The target is a Type 4 secretion system PilS N-terminal domain-containing protein from an unclassified Erwinia.

Target sequence: MVLALSAVVIAGVVAYYQSASTNEKAEQTTAMVVSLISAVHSLYASQTNYDGMNEDTIAKSGMLPAQYVAPNPTDPKKMIIVTPNGDQVWSLPGAQGSGDEKKPGQTVWQLTYTIPYDLCPALARLNLGDSFVNLGIVEANSGGDPDHFYTKALSVSEAVSACSKAAGGDKGKVKLKYTLR

Starting minibinder: SREERIKRLAFEIIAYQAKIKYFTKWIKALKEAGGEEYEETIEFSEKALEELKKKLEELEKELAEALQ

Computed backbone of the complex, before any changes:
Amino acid sequence: MVLALSAVVIAGVVAYYQSASTNEKAEQTTAMVVSLISAVHSLYASQTNYDGMNEDTIAKSGMLPAQYVAPNPTDPKKMIIVTPNGDQVWSLPGAQGSGDEKKPGQTVWQLTYTIPYDLCPALARLNLGDSFVNLGIVEANSGGDPDHFYTKALSVSEAVSACSKAAGGDKGKVKLKYTLR
Amino acid sequence: SREERIKRLAFEIIAYQAKIKYFTKWIKALKEAGGEEYEETIEFSEKALEELKKKLEELEKELAEALQ
Repeated sequence: MVLALSAVVIAGVVAYYQSASTNEKAEQTTAMVVSLISAVHSLYASQTNYDGMNEDTIAKSGMLPAQYVAPNPTDPKKMIIVTPNGDQVWSLPGAQGSGDEKKPGQTVWQLTYTIPYDLCPALARLNLGDSFVNLGIVEANSGGDPDHFYTKALSVSEAVSACSKAAGGDKGKVKLKYTLR
Repeated sequence: SREERIKRLAFEIIAYQAKIKYFTKWIKALKEAGGEEYEETIEFSEKALEELKKKLEELEKELAEALQ
């Protein structure tokens, strides 16, 4: 039964669907975020803090599905975490904007990732439950923090407005900066 | 729906095929560069590549079933 269709037919169907829609990309990115949060909570379940957290440790742990890891192109001894769109993910101890990433004893952690503008409202409104502390949204090339961190789930109008402000006129990529428990 | 499931599976298959190609090229480049400093990264990358290939096979089977 499993081999009723040939590899040629499978390849033909796959070629027909070469482009992903915005909805499919948003669903894939949502799955990545959920998987990463689950992996972090599993890895750090026996610790009272997130000391030692970094992308390389999480990637090499075996807890994160392989589609979300990649070799680090600038340091081939290390691995990085990537979105389905190929953009880098960052994971560090401490609250966003605190400057405490290297200070021991952090009981919250940072999740930062880049996405195309058109995915931003859906991802910004993603329900992360009790893990959620706050979210900031900035332009993808920004090195800084946003003017505002949202401490509650964003409404539709808030998400659209925040994403539009961050992307600016060119509607490029944005960076979602979460503080999570 | 059946069509939405087929579309999702096809999209996932494309993504896995691209990732497998990338890992294969990267592992080859690291092995050609040599050096003990790359051994850990090569090992993890080969494990990741094996996982990706298994997942691709599973997705192809699911797509074949959905097409019947």

Every structure and outcome here comes from computational prediction, not from experiment.

## Variant 1

Problem: What does Lys19Val + Thr41Met + Glu51Val, spanning both binder helices, do to the starting design?

Solution: The predicted effect is negative. The original side chains hydrogen-bond to the target's backbone: Lys19 at Gln67 and Val69, Thr41 at Pro76 and Lys77, and Glu51 at Ala66. Their nonpolar replacements cannot do this, which may explain the result, though the variant has no reliable pose.

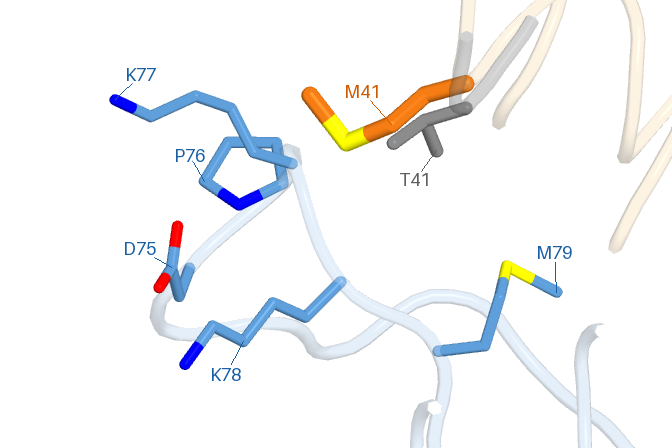
Thr41Met is overlaid on the earlier pose near target Pro76 and Lys77, with the old side chain gray, the new one orange and target residues blue. In every panel, a dashed line is a polar contact in that particular model; the description keeps to bonds found in a majority of the models.

## Variant 2

Problem: How does Gln17Ala + Lys19His + Thr41Glu compare?

Solution: It is predicted to be tolerated, but the starting design remains the current lead. Binder Gln17 only grazes target Val14, while positions 19 and 41 stay polar. The new contacts are too uncertain to say whether any hydrogen bonds survive.

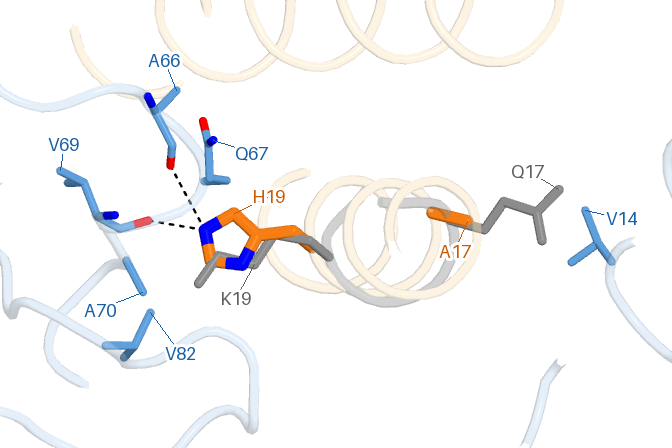
Lys19His and Gln17Ala are shown with target Val14, Gln67 and Val69.

## Variant 3

Problem: What follows from Glu40Gln + Glu60Trp in the binder's second helix?

Solution: This is a poorer predicted binder. Glutamine lacks the charge for Glu40's salt bridge with target Lys60, and tryptophan adds bulk where binder Glu60 meets target Ile10. With no dependable pose, either could be responsible.

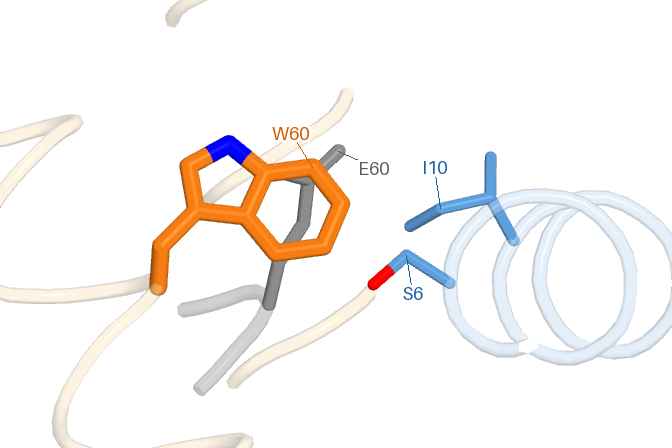
Glu60Trp is shown with target Ser6 and Ile10.

## Variant 4

Problem: How does the binder fare with Ile13Phe + Phe44Glu + Ser45Val?

Solution: The result is a predicted loss. In the lead, Ile13 rests against target Val14, Phe44 lies against target Lys60, and Ser45 skims target Pro71 and Met79. Trading an aromatic ring for a charge may cost packing, but the variant cannot be placed reliably.

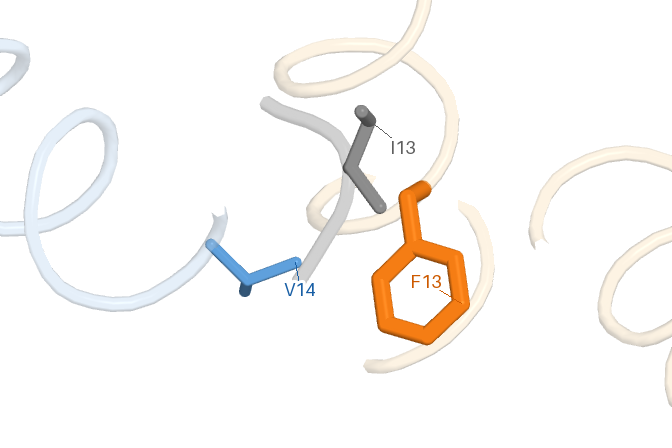
Ile13Phe is shown with target Val14.

## Variant 5

Problem: What about Phe11Asn + Ala15Met + Tyr16Phe in the first helix?

Solution: The predicted effect is positive, and this becomes the current lead. Asn11 keeps the old contact with target Ala20 but gives up Glu24 and Gln28. Met15 reaches target Pro84, whereas alanine had no steady partner. Phe16 still leans on target Gln67, although the hydrogen bonds to that residue from binder Tyr16 and Lys19 disappear. New nonpolar packing may outweigh these losses, but no substitution is tested alone.

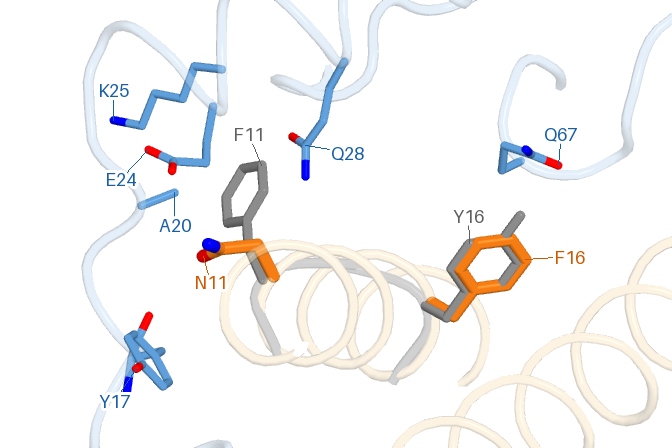
Phe11Asn and Tyr16Phe are shown with target Ala20, Glu24, Gln28 and Gln67.

## Variant 6

Problem: How does the second helix respond to Thr41Glu + Glu51Met?

Solution: The predicted loss is large, and the pose is unresolved. Thr41's hydroxyl had bonded to the target's backbone at Pro76 and Lys77, and Glu51 had contacted target Ala66. Thr41Glu also appears in the tolerated variant 2, so Glu51Met or the changed background may matter more.

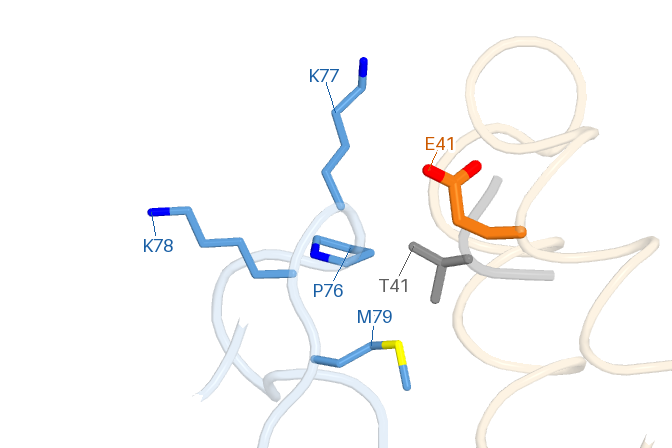
Thr41Glu is shown with target Pro76, Lys77 and Met79.

## Variant 7

Problem: What does Glu4Lys do near the binder's N-terminus?

Solution: It is predicted to be advantageous and is carried forward. Glu4 has no consistent target contact, while Lys4 just reaches target Glu27. The contact is light, but replacing a like charge with an opposite one plausibly helps.

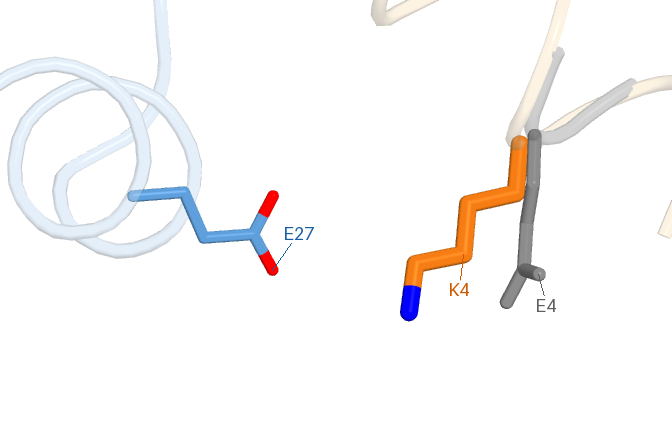
Glu4Lys is shown with target Glu27.

## Variant 8

Problem: What is the effect of Lys4Glu + Phe23Tyr, both in the first helix?

Solution: The pair is predicted to be damaging. Binder Phe23 covers target Val69, Ala70, Pro71 and Met79; tyrosine adds a hydrogen bond to the Val69 backbone but loses Met79. Lys4Glu drops the touch on target Glu27 and undoes the previous gain, so tyrosine's own effect is unclear.

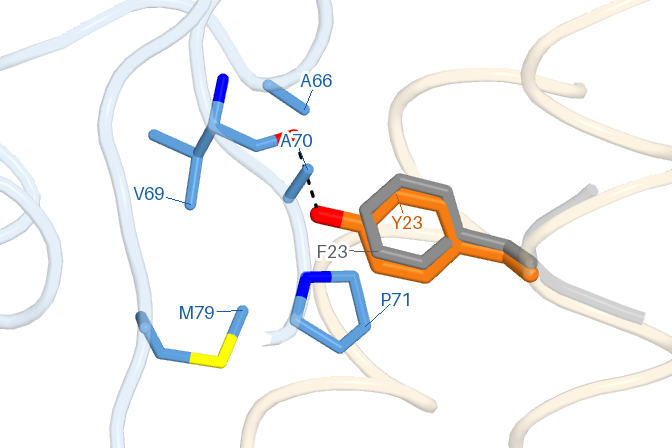
Phe23Tyr is shown with target Val69, Ala70, Pro71 and Met79.

## Variant 9

Problem: How does Tyr22Arg + Glu65Gln, one substitution per helix, perform?

Solution: It makes a poorer predicted binder. Tyr22's ring sits against target Pro71, whereas arginine finds no steady partner. Binder position 65 has no regular target contact either way, making the lost proline packing the likelier cause.

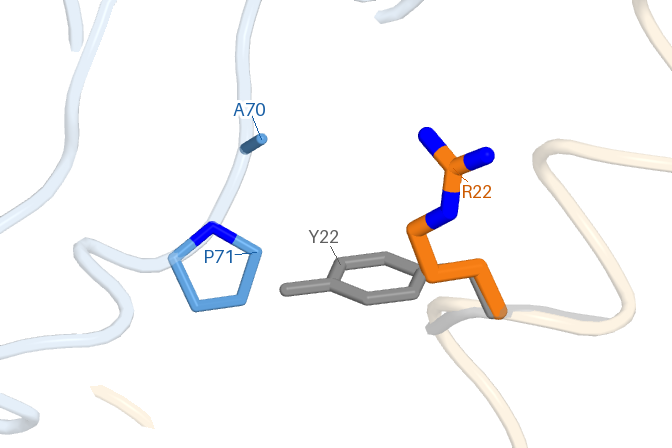
Tyr22Arg is shown with target Ala70 and Pro71.

## Variant 10

Problem: What happens with Leu52Gln in the second helix and Gln68Trp at the binder's tip?

Solution: The predicted effect is strongly negative. In the lead, Leu52 nestles against target Ala66 and Gln67, and Gln68 meets target Leu3. A polar replacement may spoil the leucine's packing, but no trustworthy pose is available to check.

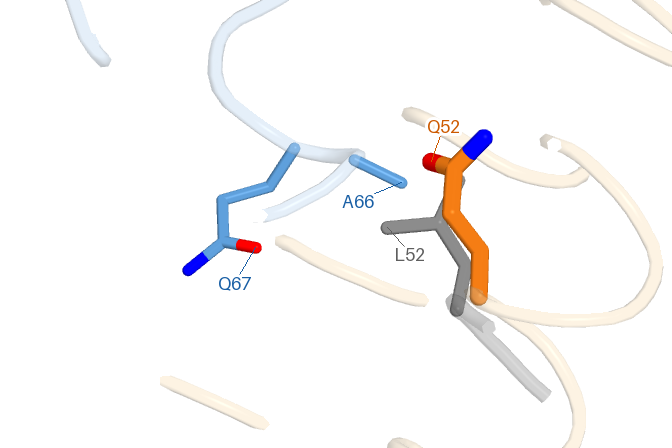
Leu52Gln is shown with target Ala66 and Gln67.

## Variant 11

Problem: What does Glu51Leu do on its own?

Solution: It brings a predicted loss. Binder Glu51 contacts target Ala66 and hydrogen-bonds to its backbone; leucine merely brushes it. A new hydrogen bond from binder Lys7 to target Ser21 apparently does not compensate. The valine and methionine variants also fit a preference for a polar side chain here.

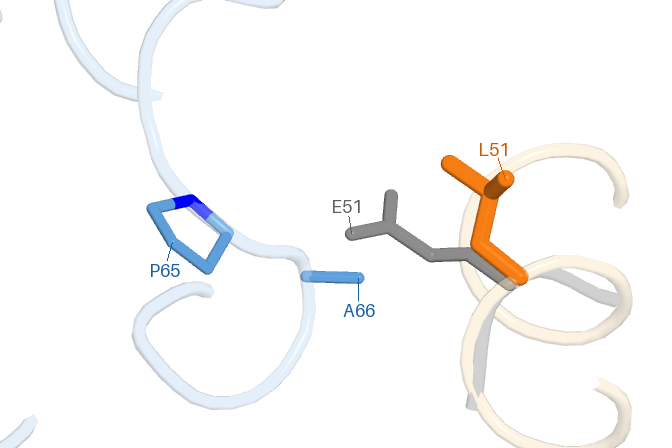
Glu51Leu is shown with target Pro65 and Ala66.

## Variant 12

Problem: How does Lys19Ala + Trp26His in the first helix work out?

Solution: The predicted gain is large, and both substitutions join the current lead. Trp26 lies along target Pro71, Asn72 and Pro73. The smaller histidine keeps Pro71, contacts Pro76 and hydrogen-bonds to its backbone. Ala19 gives up lysine's hydrogen bond to target Gln67 and hardly reaches it.

Elsewhere, binder Asn11 gains a backbone hydrogen bond to target Gln28, binder Thr41 lets go of target Pro76, and binder Glu40 loses its salt bridge with target Lys60. Histidine may fit this proline-rich loop better, though the two substitutions cannot be separated.

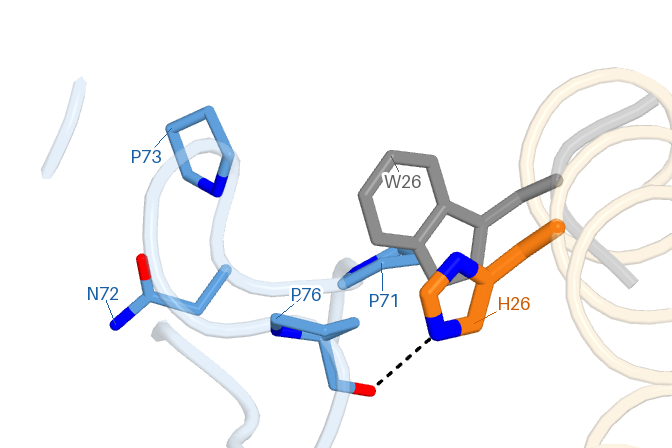
Trp26His is shown with target Pro71, Asn72, Pro73 and Pro76.

## Variant 13

Problem: What comes of Tyr22Leu + Glu60Lys, one in each helix?

Solution: This is a better predicted binder and becomes the current lead. Tyr22 by now only grazes target Pro71; leucine lightly touches it and Ala70. Binder Lys60 makes less contact with target Ile10 than glutamate did. These small shifts do not explain the gain.

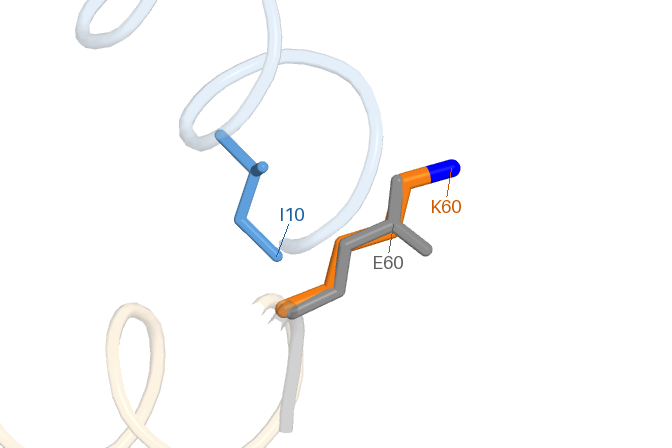
Glu60Lys is shown with target Ile10.

## Variant 14

Problem: How does Phe16Ser in the first helix affect the interface?

Solution: The predicted effect is negative. Serine scarcely reaches target Gln67, where the ring had rested. Binder Asn11 and Lys55 gain hydrogen bonds to target Gln28 and Gln67, respectively, but binder Ala10, Asn11 and Phe23 lose packing against target Val14, Ala20 and Ala70. The ring may therefore help seat the whole helix.

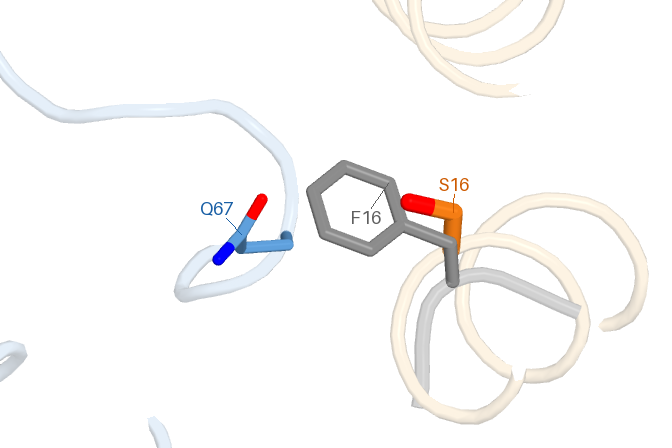
Phe16Ser is shown with target Gln67.

## Variant 15

Problem: How does the second helix take Glu37Gln + Ser45Tyr + Glu51Leu?

Solution: The combination is predicted to be severely damaging, with no reliable pose. It removes the charge behind Glu37's salt bridge to target Lys77, adds bulk where Ser45 skims target Met79, and repeats the unfavorable leucine at Glu51's contact with target Ala66. All could contribute.

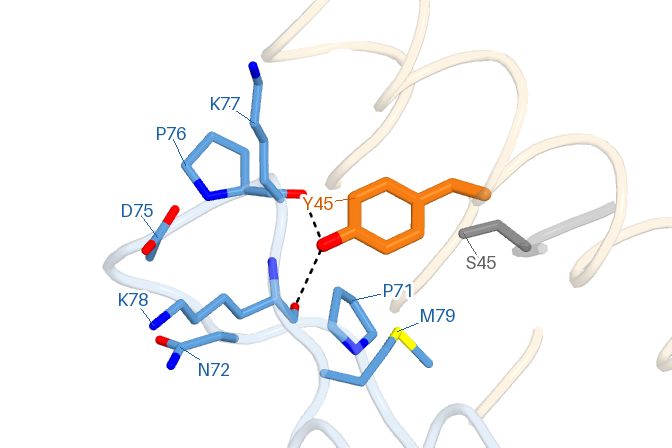
Ser45Tyr is shown with target Pro71, Pro76, Lys77 and Met79.

## Variant 16

Problem: What does Glu37Tyr + Ala64Met do at opposite ends of the second helix?

Solution: There is a large predicted loss. Tyr37 still contacts target Lys77 but cannot form the salt bridge. Met64 presses against target Ser6 and Ile10, where alanine only brushed Ile10. Binder His26 and Glu51 lose their hydrogen bonds to the target's backbone, and binder Ala10 leaves target Val14, suggesting that the binder shifts.

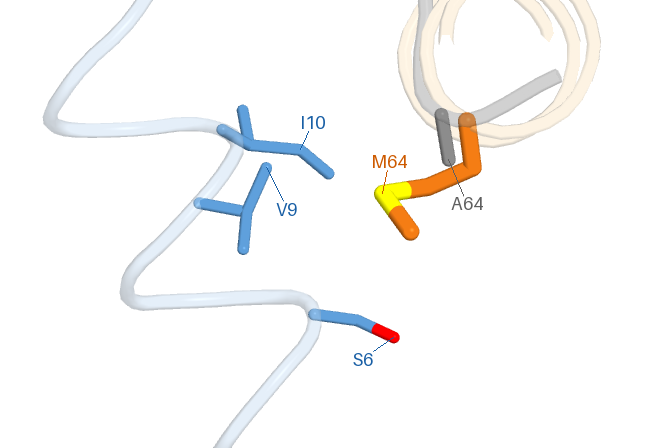
Ala64Met is shown with target Ser6, Val9 and Ile10.

## Variant 17

Problem: What is the effect of Lys7Ser in the first helix?

Solution: It is predicted to be tolerated, and the current lead keeps lysine. Both side chains contact target Tyr17, so length and charge seem to matter little here.

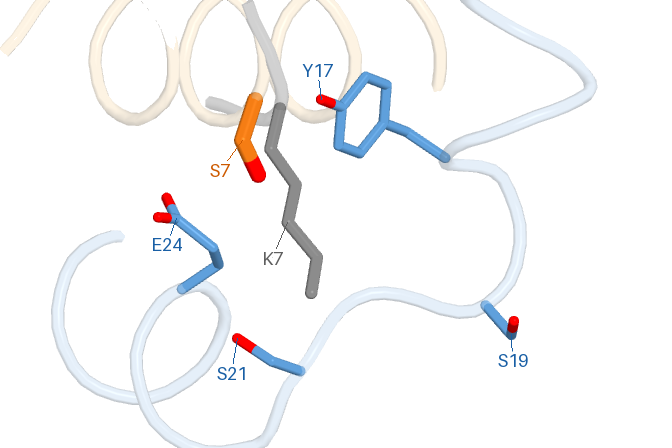
Lys7Ser is shown with target Tyr17, Ser21 and Glu24.

## What this target favors

The best design is variant 13, carrying Glu4Lys + Phe11Asn + Ala15Met + Tyr16Phe + Lys19Ala + Tyr22Leu + Trp26His + Glu60Lys. It is a far better predicted binder than the start, with a confidently modelled interface.

Final sequence: SREKRIKRLANEIIMFQAAIKLFTKHIKALKEAGGEEYEETIEFSEKALEELKKKLEELKKELAEALQ

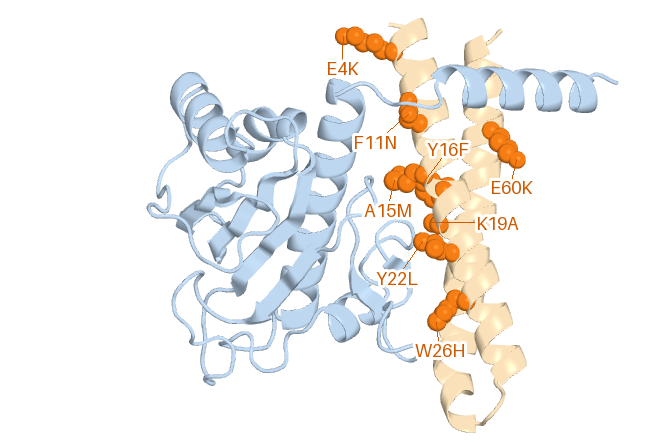
The final complex shows the target in pale blue, the binder in pale orange and the substituted side chains as orange spheres.

The predictions favor largely nonpolar packing. Binder Ile6, Ala10, Ile13, Ile14, Leu63 and Leu67 cover the target helix at Ile10, Val13, Val14 and Tyr17. Binder Met15, Phe16 and Leu52 gather around target Gln67, while binder Phe23 and Phe44 cover target Val69 and Met79. Many of these are never varied alone, but Phe16 is clearly preferred to serine.

Polar groups are favored where they have a partner: binder His26 at the backbone of target Pro76, Glu51 at that of Ala66, Glu37 and Thr41 at target Lys77, and Lys4 near target Glu27. The predictions argue against shrinking binder position 16 or making position 51 nonpolar. More tentatively, they disfavor removing the charge at 37, making 44 or 52 polar, and adding bulk at 45 or 64.